# A nanobody against a bacterial DUF3224 protein

How does a binder grip a surface that offers so little to hold? The site on our target, a bacterial DUF3224 domain-containing protein, is mostly β-strand, with small polar threonines and serines scattered among hydrophobic residues. A binder must cover the nonpolar patches without stranding the polar groups beside them.

Here is the target: MATGKQVGEFSLKATSITLTPGPGGSVLVQGNFEGTSAAFGAILRTATFVSVGAKSGTFSVCAAAYLENGDTLTGNGQGTFESIGRHKWRLQELIDISDGRTFAVEGEIDLAARSWTGKIFERN

And here is the starting nanobody: QVQLVESGGGVVQPGRSLRLSCAASGSINNIAVIGWYRQAPGKQRELVASIIIVLRKTNYADSVKGRFTISRDNSKNTMYLQMNSLKPEDTAVYYCYAMKYPSGYGIRAERIDYWGQGTQVTVSS

The predicted pose of the binder on its target:
Amino acid sequence: MATGKQVGEFSLKATSITLTPGPGGSVLVQGNFEGTSAAFGAILRTATFVSVGAKSGTFSVCAAAYLENGDTLTGNGQGTFESIGRHKWRLQELIDISDGRTFAVEGEIDLAARSWTGKIFERN
Amino acid sequence: QVQLVESGGGVVQPGRSLRLSCAASGSINNIAVIGWYRQAPGKQRELVASIIIVLRKTNYADSVKGRFTISRDNSKNTMYLQMNSLKPEDTAVYYCYAMKYPSGYGIRAERIDYWGQGTQVTVSS
């Protein structure tokens, strides 16, 4: 995925996780996450993850950012995840923001820490 | 609805090649993954190869790496599986597969998968 200059980053913690049985013994996973970004203020994310094969999958995400100046941005994104070790995943995402911008996001989920950290890039 | 139609299966000798095709039609927007699964008699359906479309990322089962190649032709909404150096253990029904990005959140979140009818590949002397 092409990425430009980094414009922010975030650090989130999971607040809840929902598991739903899916076809063929699969499990659909939804997580709710909250935290902060120096550039984007308070951040909330809800994401739905679906595995494809043993080590990877896709996800959709709905996000909100509550900036220090009082502005609110919302976003809808989609992406992929890959295992990078026991219960850690690398994520790649494109997200469309309510103000018309599109960002690329590179992140990591660590189950043990219940964390989702990410870096936000301008899209080239 | 997405419709997937496979073709190209058949009976071949070990060491030979086959090329499978899958034509997609219908509401094919928002497809995240396309690929091939196979099911041998008495076994569970297993992933053979996939493409995550937005990232152009291909994945292969270990048993087919180096022998099979997945590709697609966007102008024809067609995906291919080139199967080289075929072995008897590749004998199976091969299914074309597509998945949309997950839909919805909360109790309405869902995975949406589409399958073809399958095409038989038999590798035997």

Numbering runs sequentially along each chain, without an antibody scheme. All the structures and binding effects here come from computation, and none from measurement. Each candidate is compared with the reference, the best design so far. Initially that is the starting nanobody, which has no reliably predicted position on the target.

## The CDR3 loop

We begin with Y101F/R111N, which underperforms in silico. It removes a hydroxyl and a positive charge from CDR3. Neither design docks convincingly, so we have no contacts to interpret and cannot blame either mutation alone.

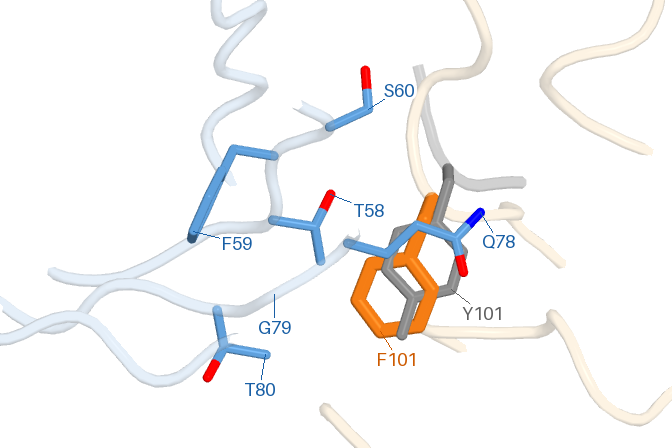
Y101F near target Thr58, Phe59, Ser60 and Gln78, with the old side chain gray, the new one orange and target residues blue. Only one of the repeated predictions is pictured each time, with dashes for its possible hydrogen bonds; the discussion ignores those that don't recur across predictions.

Y105F is predicted to be tolerated, faring about the same as the reference. Where the tyrosine had no dependable placement, the phenylalanine lies against target Thr46, Ala47, Ser60, Val61 and Cys62. Those contacts bring no clear benefit, so tyrosine stays.

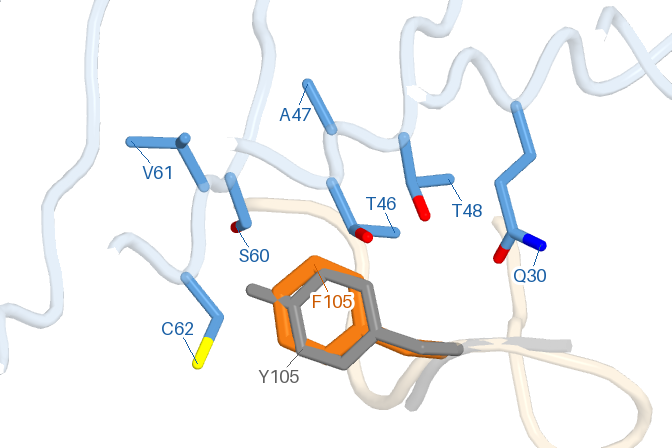
Y105F near target Thr46, Ala47, Ser60, Val61 and Cys62.

At the same position, Y105R is computed to be unfavorable. A flexible, charged chain replaces the ring, and the binding mode remains unresolved.

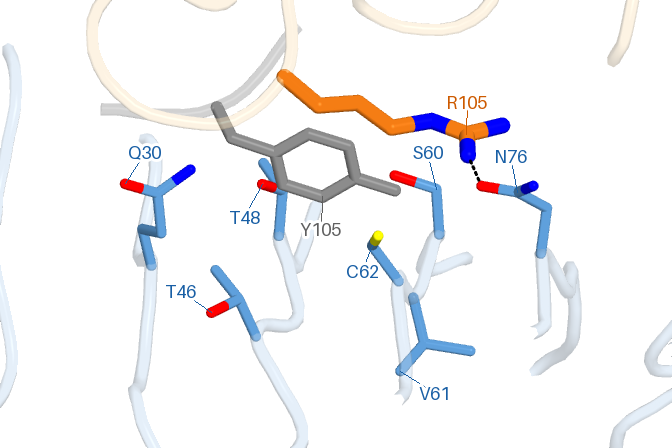
Y105R near target Gln30, Thr46, Ser60 and Cys62.

Y105Q underperforms in silico, again with no settled placement. Since a neutral amide also falls short while phenylalanine holds level, we can infer that position 105 prefers an aromatic ring. The starting design remains the reference.

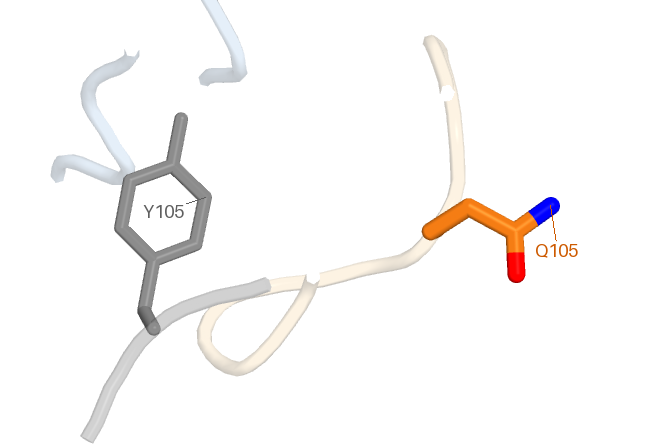
Y105Q, with the old binder laid onto the new pose and no target residue close enough to draw.

## The three loops and the sheet

N30R/Y101W is predicted to be highly advantageous, and becomes the reference. We now have a defined complex, in which the binder's Trp101 rests on target Thr58, Phe59, Ser60 and Gln78, while its Arg30, in CDR1, makes no lasting contact. A broad indole plausibly suits this stretch of sheet, though the paired change cannot tell us how to divide the credit.

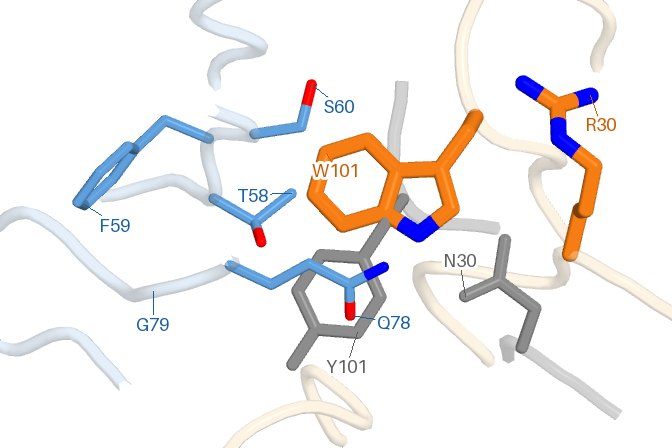
Y101W, made together with N30R, near target Thr58, Phe59, Ser60 and Gln78.

In CDR2, L55V is predicted to destabilize the complex severely. The leucine reaches target Met1, Thr80, Gln92 and Leu94; with valine, the nanobody no longer docks reliably. Both are hydrophobic, so the likely problem is shape: valine is shorter and branches closer to the backbone.

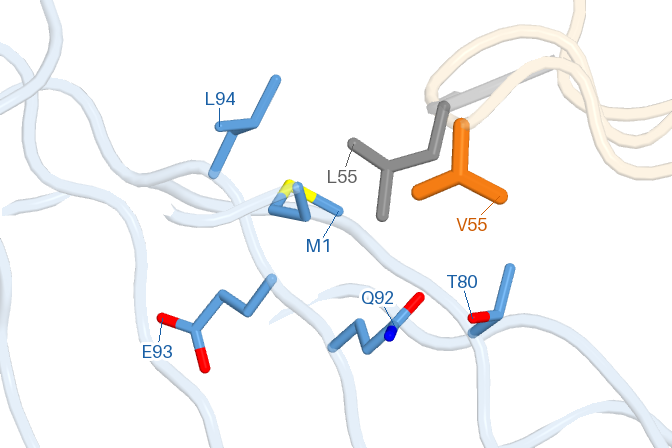
L55V near target Met1, Thr80, Gln92 and Leu94.

I52N is computed to be strongly unfavorable. The binder's Ile52 sits against target Val52, Gly57, Thr58 and Thr80, and with asparagine the defined binding mode disappears. An amide probably pays to shed its water here and finds little to bond with in return.

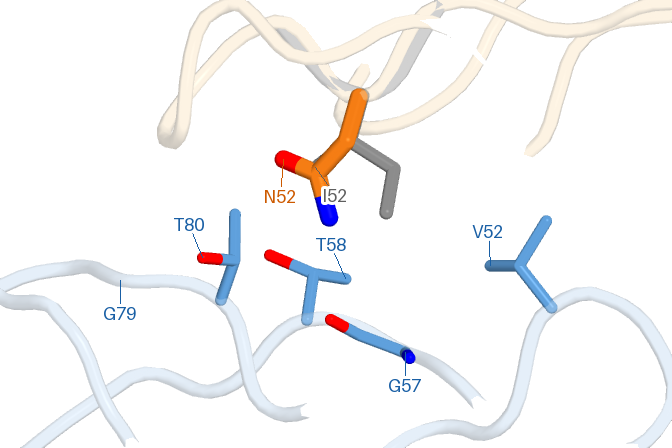
I52N, laid onto the earlier design's pose, near target Val52, Gly57, Thr58 and Thr80.

Back in CDR1, R30S outperforms the reference in silico and is carried forward. Neither arginine nor serine touches the target consistently, so contacts do not explain the gain. We do learn that the arginine is dispensable.

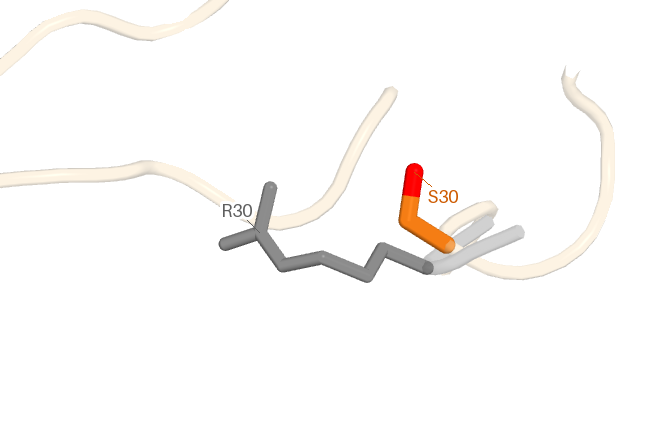
R30S, with no target residue close enough to draw.

I52L is predicted to stabilize the complex, and we keep it. Leucine retains isoleucine's contacts with target Val52, Gly57 and Thr80 but gives up Thr58. The two are isomers, so the benefit presumably comes from fit, with the branch moved one carbon away from the backbone.

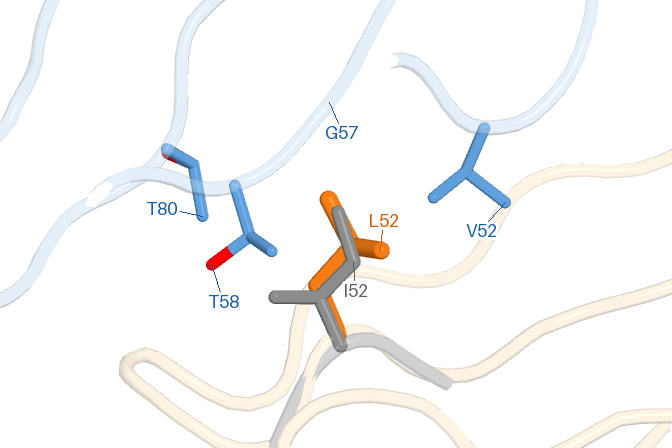
I52L near target Val52, Gly57, Thr58 and Thr80.

## Around target Pro23, Val50 and Val52

R111P, in CDR3, is predicted to be very damaging. The arginine lies against target Pro23 and Val50; proline keeps Val50, trades Pro23 for Leu28, and the whole binder shifts. Its Val33 gains target Thr58, and its Trp101 gains Thr48 and Val50. Meanwhile, binder Leu55, Lys57 and Pro102 lose target Leu94, Thr80 and Leu28, respectively. Proline's constrained backbone may reshape the loop, with costs that extend into CDR2.

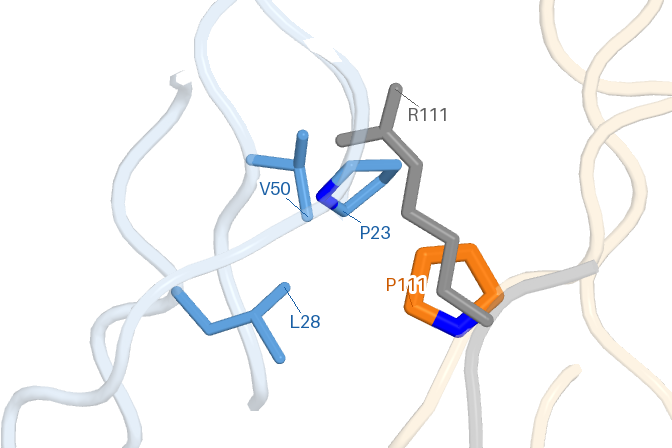
R111P near target Pro23, Leu28 and Val50, with the old binder laid onto the new pose.

Nearby, D113T underperforms by a wide margin in silico. The aspartate touches target Pro23, and the threonine variant has no trustworthy placement. That contact hardly explains so large a loss; perhaps the carboxylate helps organize CDR3 itself.

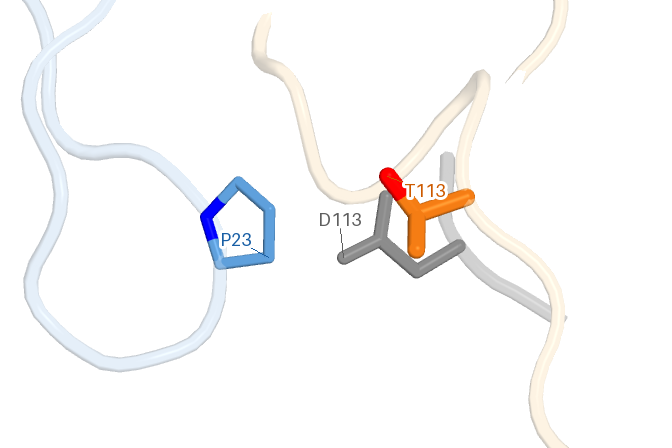
D113T near target Pro23.

In CDR2, L52V is computed to be unfavorable. The smaller side chain keeps target Thr80 and picks up Thr58, but lets go of Val52 and Gly57. Binder Leu55 gains target Gly79, and binder Arg111 hydrogen-bonds to the backbone of target Ser51, while the bond from binder Asn59 to target Ser56 breaks. Valine seems too short to span this patch.

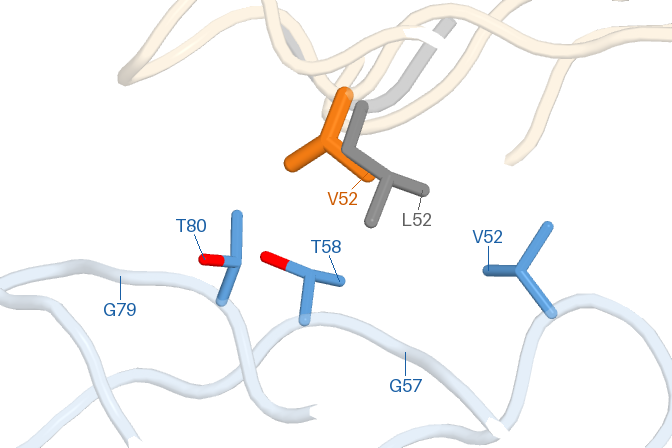
L52V near target Val52, Gly57, Thr58 and Thr80.

M99R, in CDR3, is predicted to destabilize the complex greatly. Methionine covers target Val50, whereas arginine leaves the binder without a well-defined position. Both chains are long and flexible, so the likely cost is forcing a charge against a nonpolar surface.

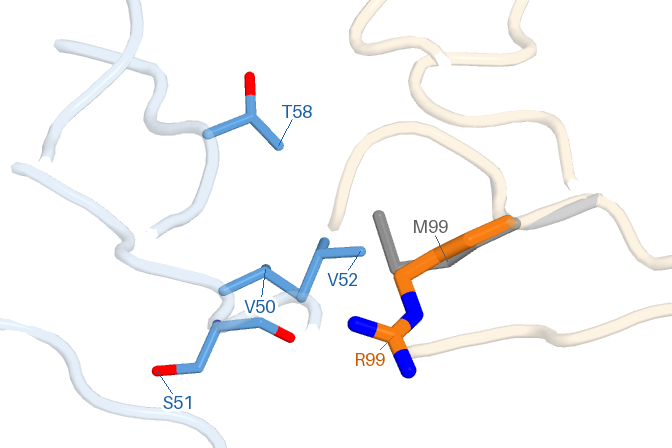
M99R, laid onto the earlier design's pose, near target Val50, Ser51, Val52 and Thr58.

W101Y, which restores the original tyrosine, is computed to be highly unfavorable. Tyrosine keeps target Thr58 and Gln78 and adds Gly79, but loses Phe59 and Ser60; binder Arg111 also picks up target Leu28. This single change isolates the tryptophan's contribution, and suggests that its larger ring system covers sheet that tyrosine cannot. The reference keeps Trp101.

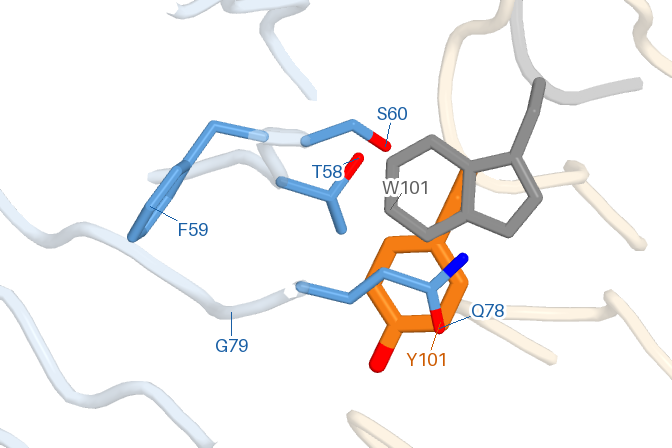
W101Y near target Thr58, Phe59, Ser60, Gln78 and Gly79.

## CDR2 beside target Val52

S50A is predicted to be advantageous, giving us a new reference. Serine and alanine both only graze target Val52, but binder Asn59 now hydrogen-bonds to that valine's backbone. Removing a hydroxyl next to a hydrophobic side chain may let the neighboring residues settle more comfortably.

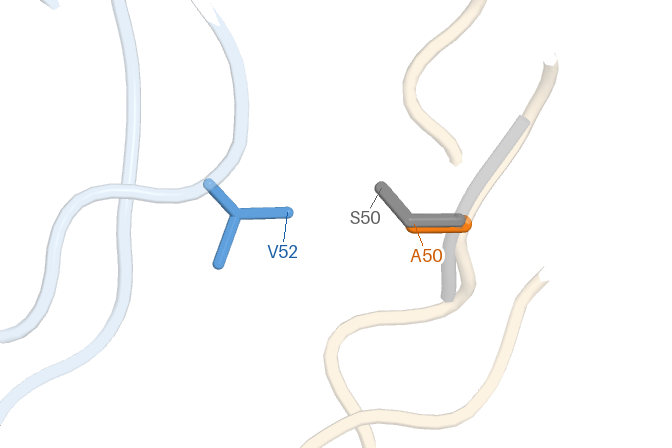
S50A near target Val52.

L52I underperforms in silico, so leucine stays. Isoleucine adds target Thr58 to the Val52, Gly57 and Thr80 contacts, and binder Tyr105 gains a hydrogen bond to target Asn32. The added contacts do not account for the result, but it agrees with the earlier comparison: leucine appears to fit better than the β-branched alternatives.

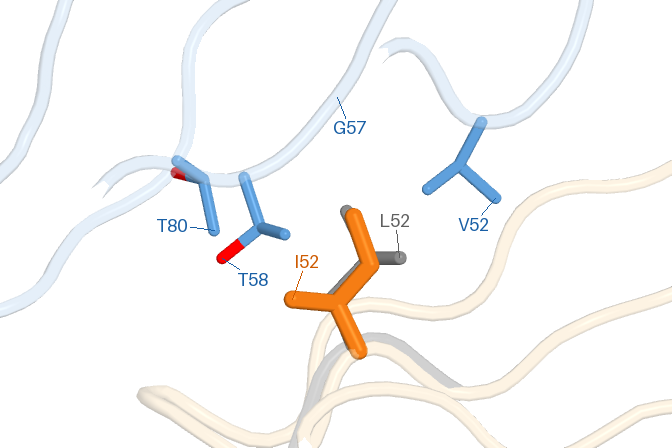
L52I near target Val52, Gly57, Thr58 and Thr80.

## The whole interface

The best design carries N30S/S50A/I52L/Y101W. It far outperforms the starting nanobody in silico, and its interface is predicted with confidence.

Here is its sequence: QVQLVESGGGVVQPGRSLRLSCAASGSINSIAVIGWYRQAPGKQRELVAAILIVLRKTNYADSVKGRFTISRDNSKNTMYLQMNSLKPEDTAVYYCYAMKWPSGYGIRAERIDYWGQGTQVTVSS

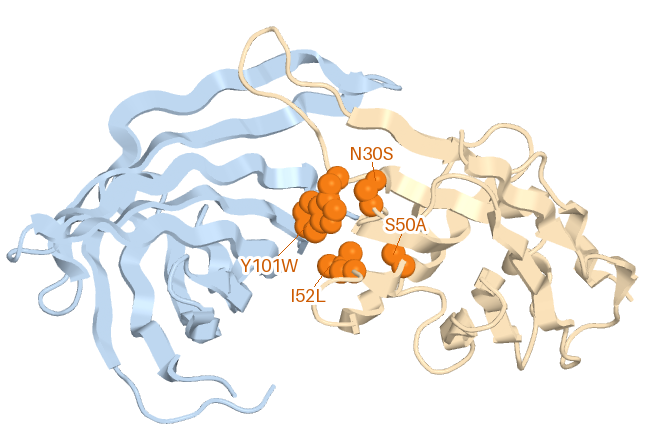
The final complex, with the target pale blue, the binder pale orange and side chains that differ from the start as orange spheres.

So what does this target want? In CDR3, the predictions favor tryptophan at 101, spread over target Thr58, Phe59, Ser60 and Gln78, and nonpolar methionine at 99 over target Val50. They favor an aromatic at 105, where tyrosine meets target Gln30 and Thr46, and they favor keeping Arg111 and Asp113 beside target Pro23.

In CDR2, they favor leucine at both 52 and 55, the first against target Val52, Gly57 and Thr80, the second reaching Met1, Thr80, Gln92 and Leu94. Alanine is preferred to serine at binder position 50, and serine to arginine at 30 in CDR1.

Polar contacts complete the modelled interface, although no candidate mutates these residues. Binder Lys57 forms a salt bridge with target Glu82, and binder Asn59 bonds to target Ser56 and the Val52 backbone. The backbones of binder Gly104 and Gly106 bond to target Gln30, with Gly106 also reaching Thr20.

The predictions argue against a smaller ring at binder position 101, arginine at 99, polar or β-branched residues at 52, valine at 55, arginine or glutamine at 105, proline at 111 and threonine at 113. Overall, they favor hydrophobic side chains with the reach and shape to lie closely on the sheet.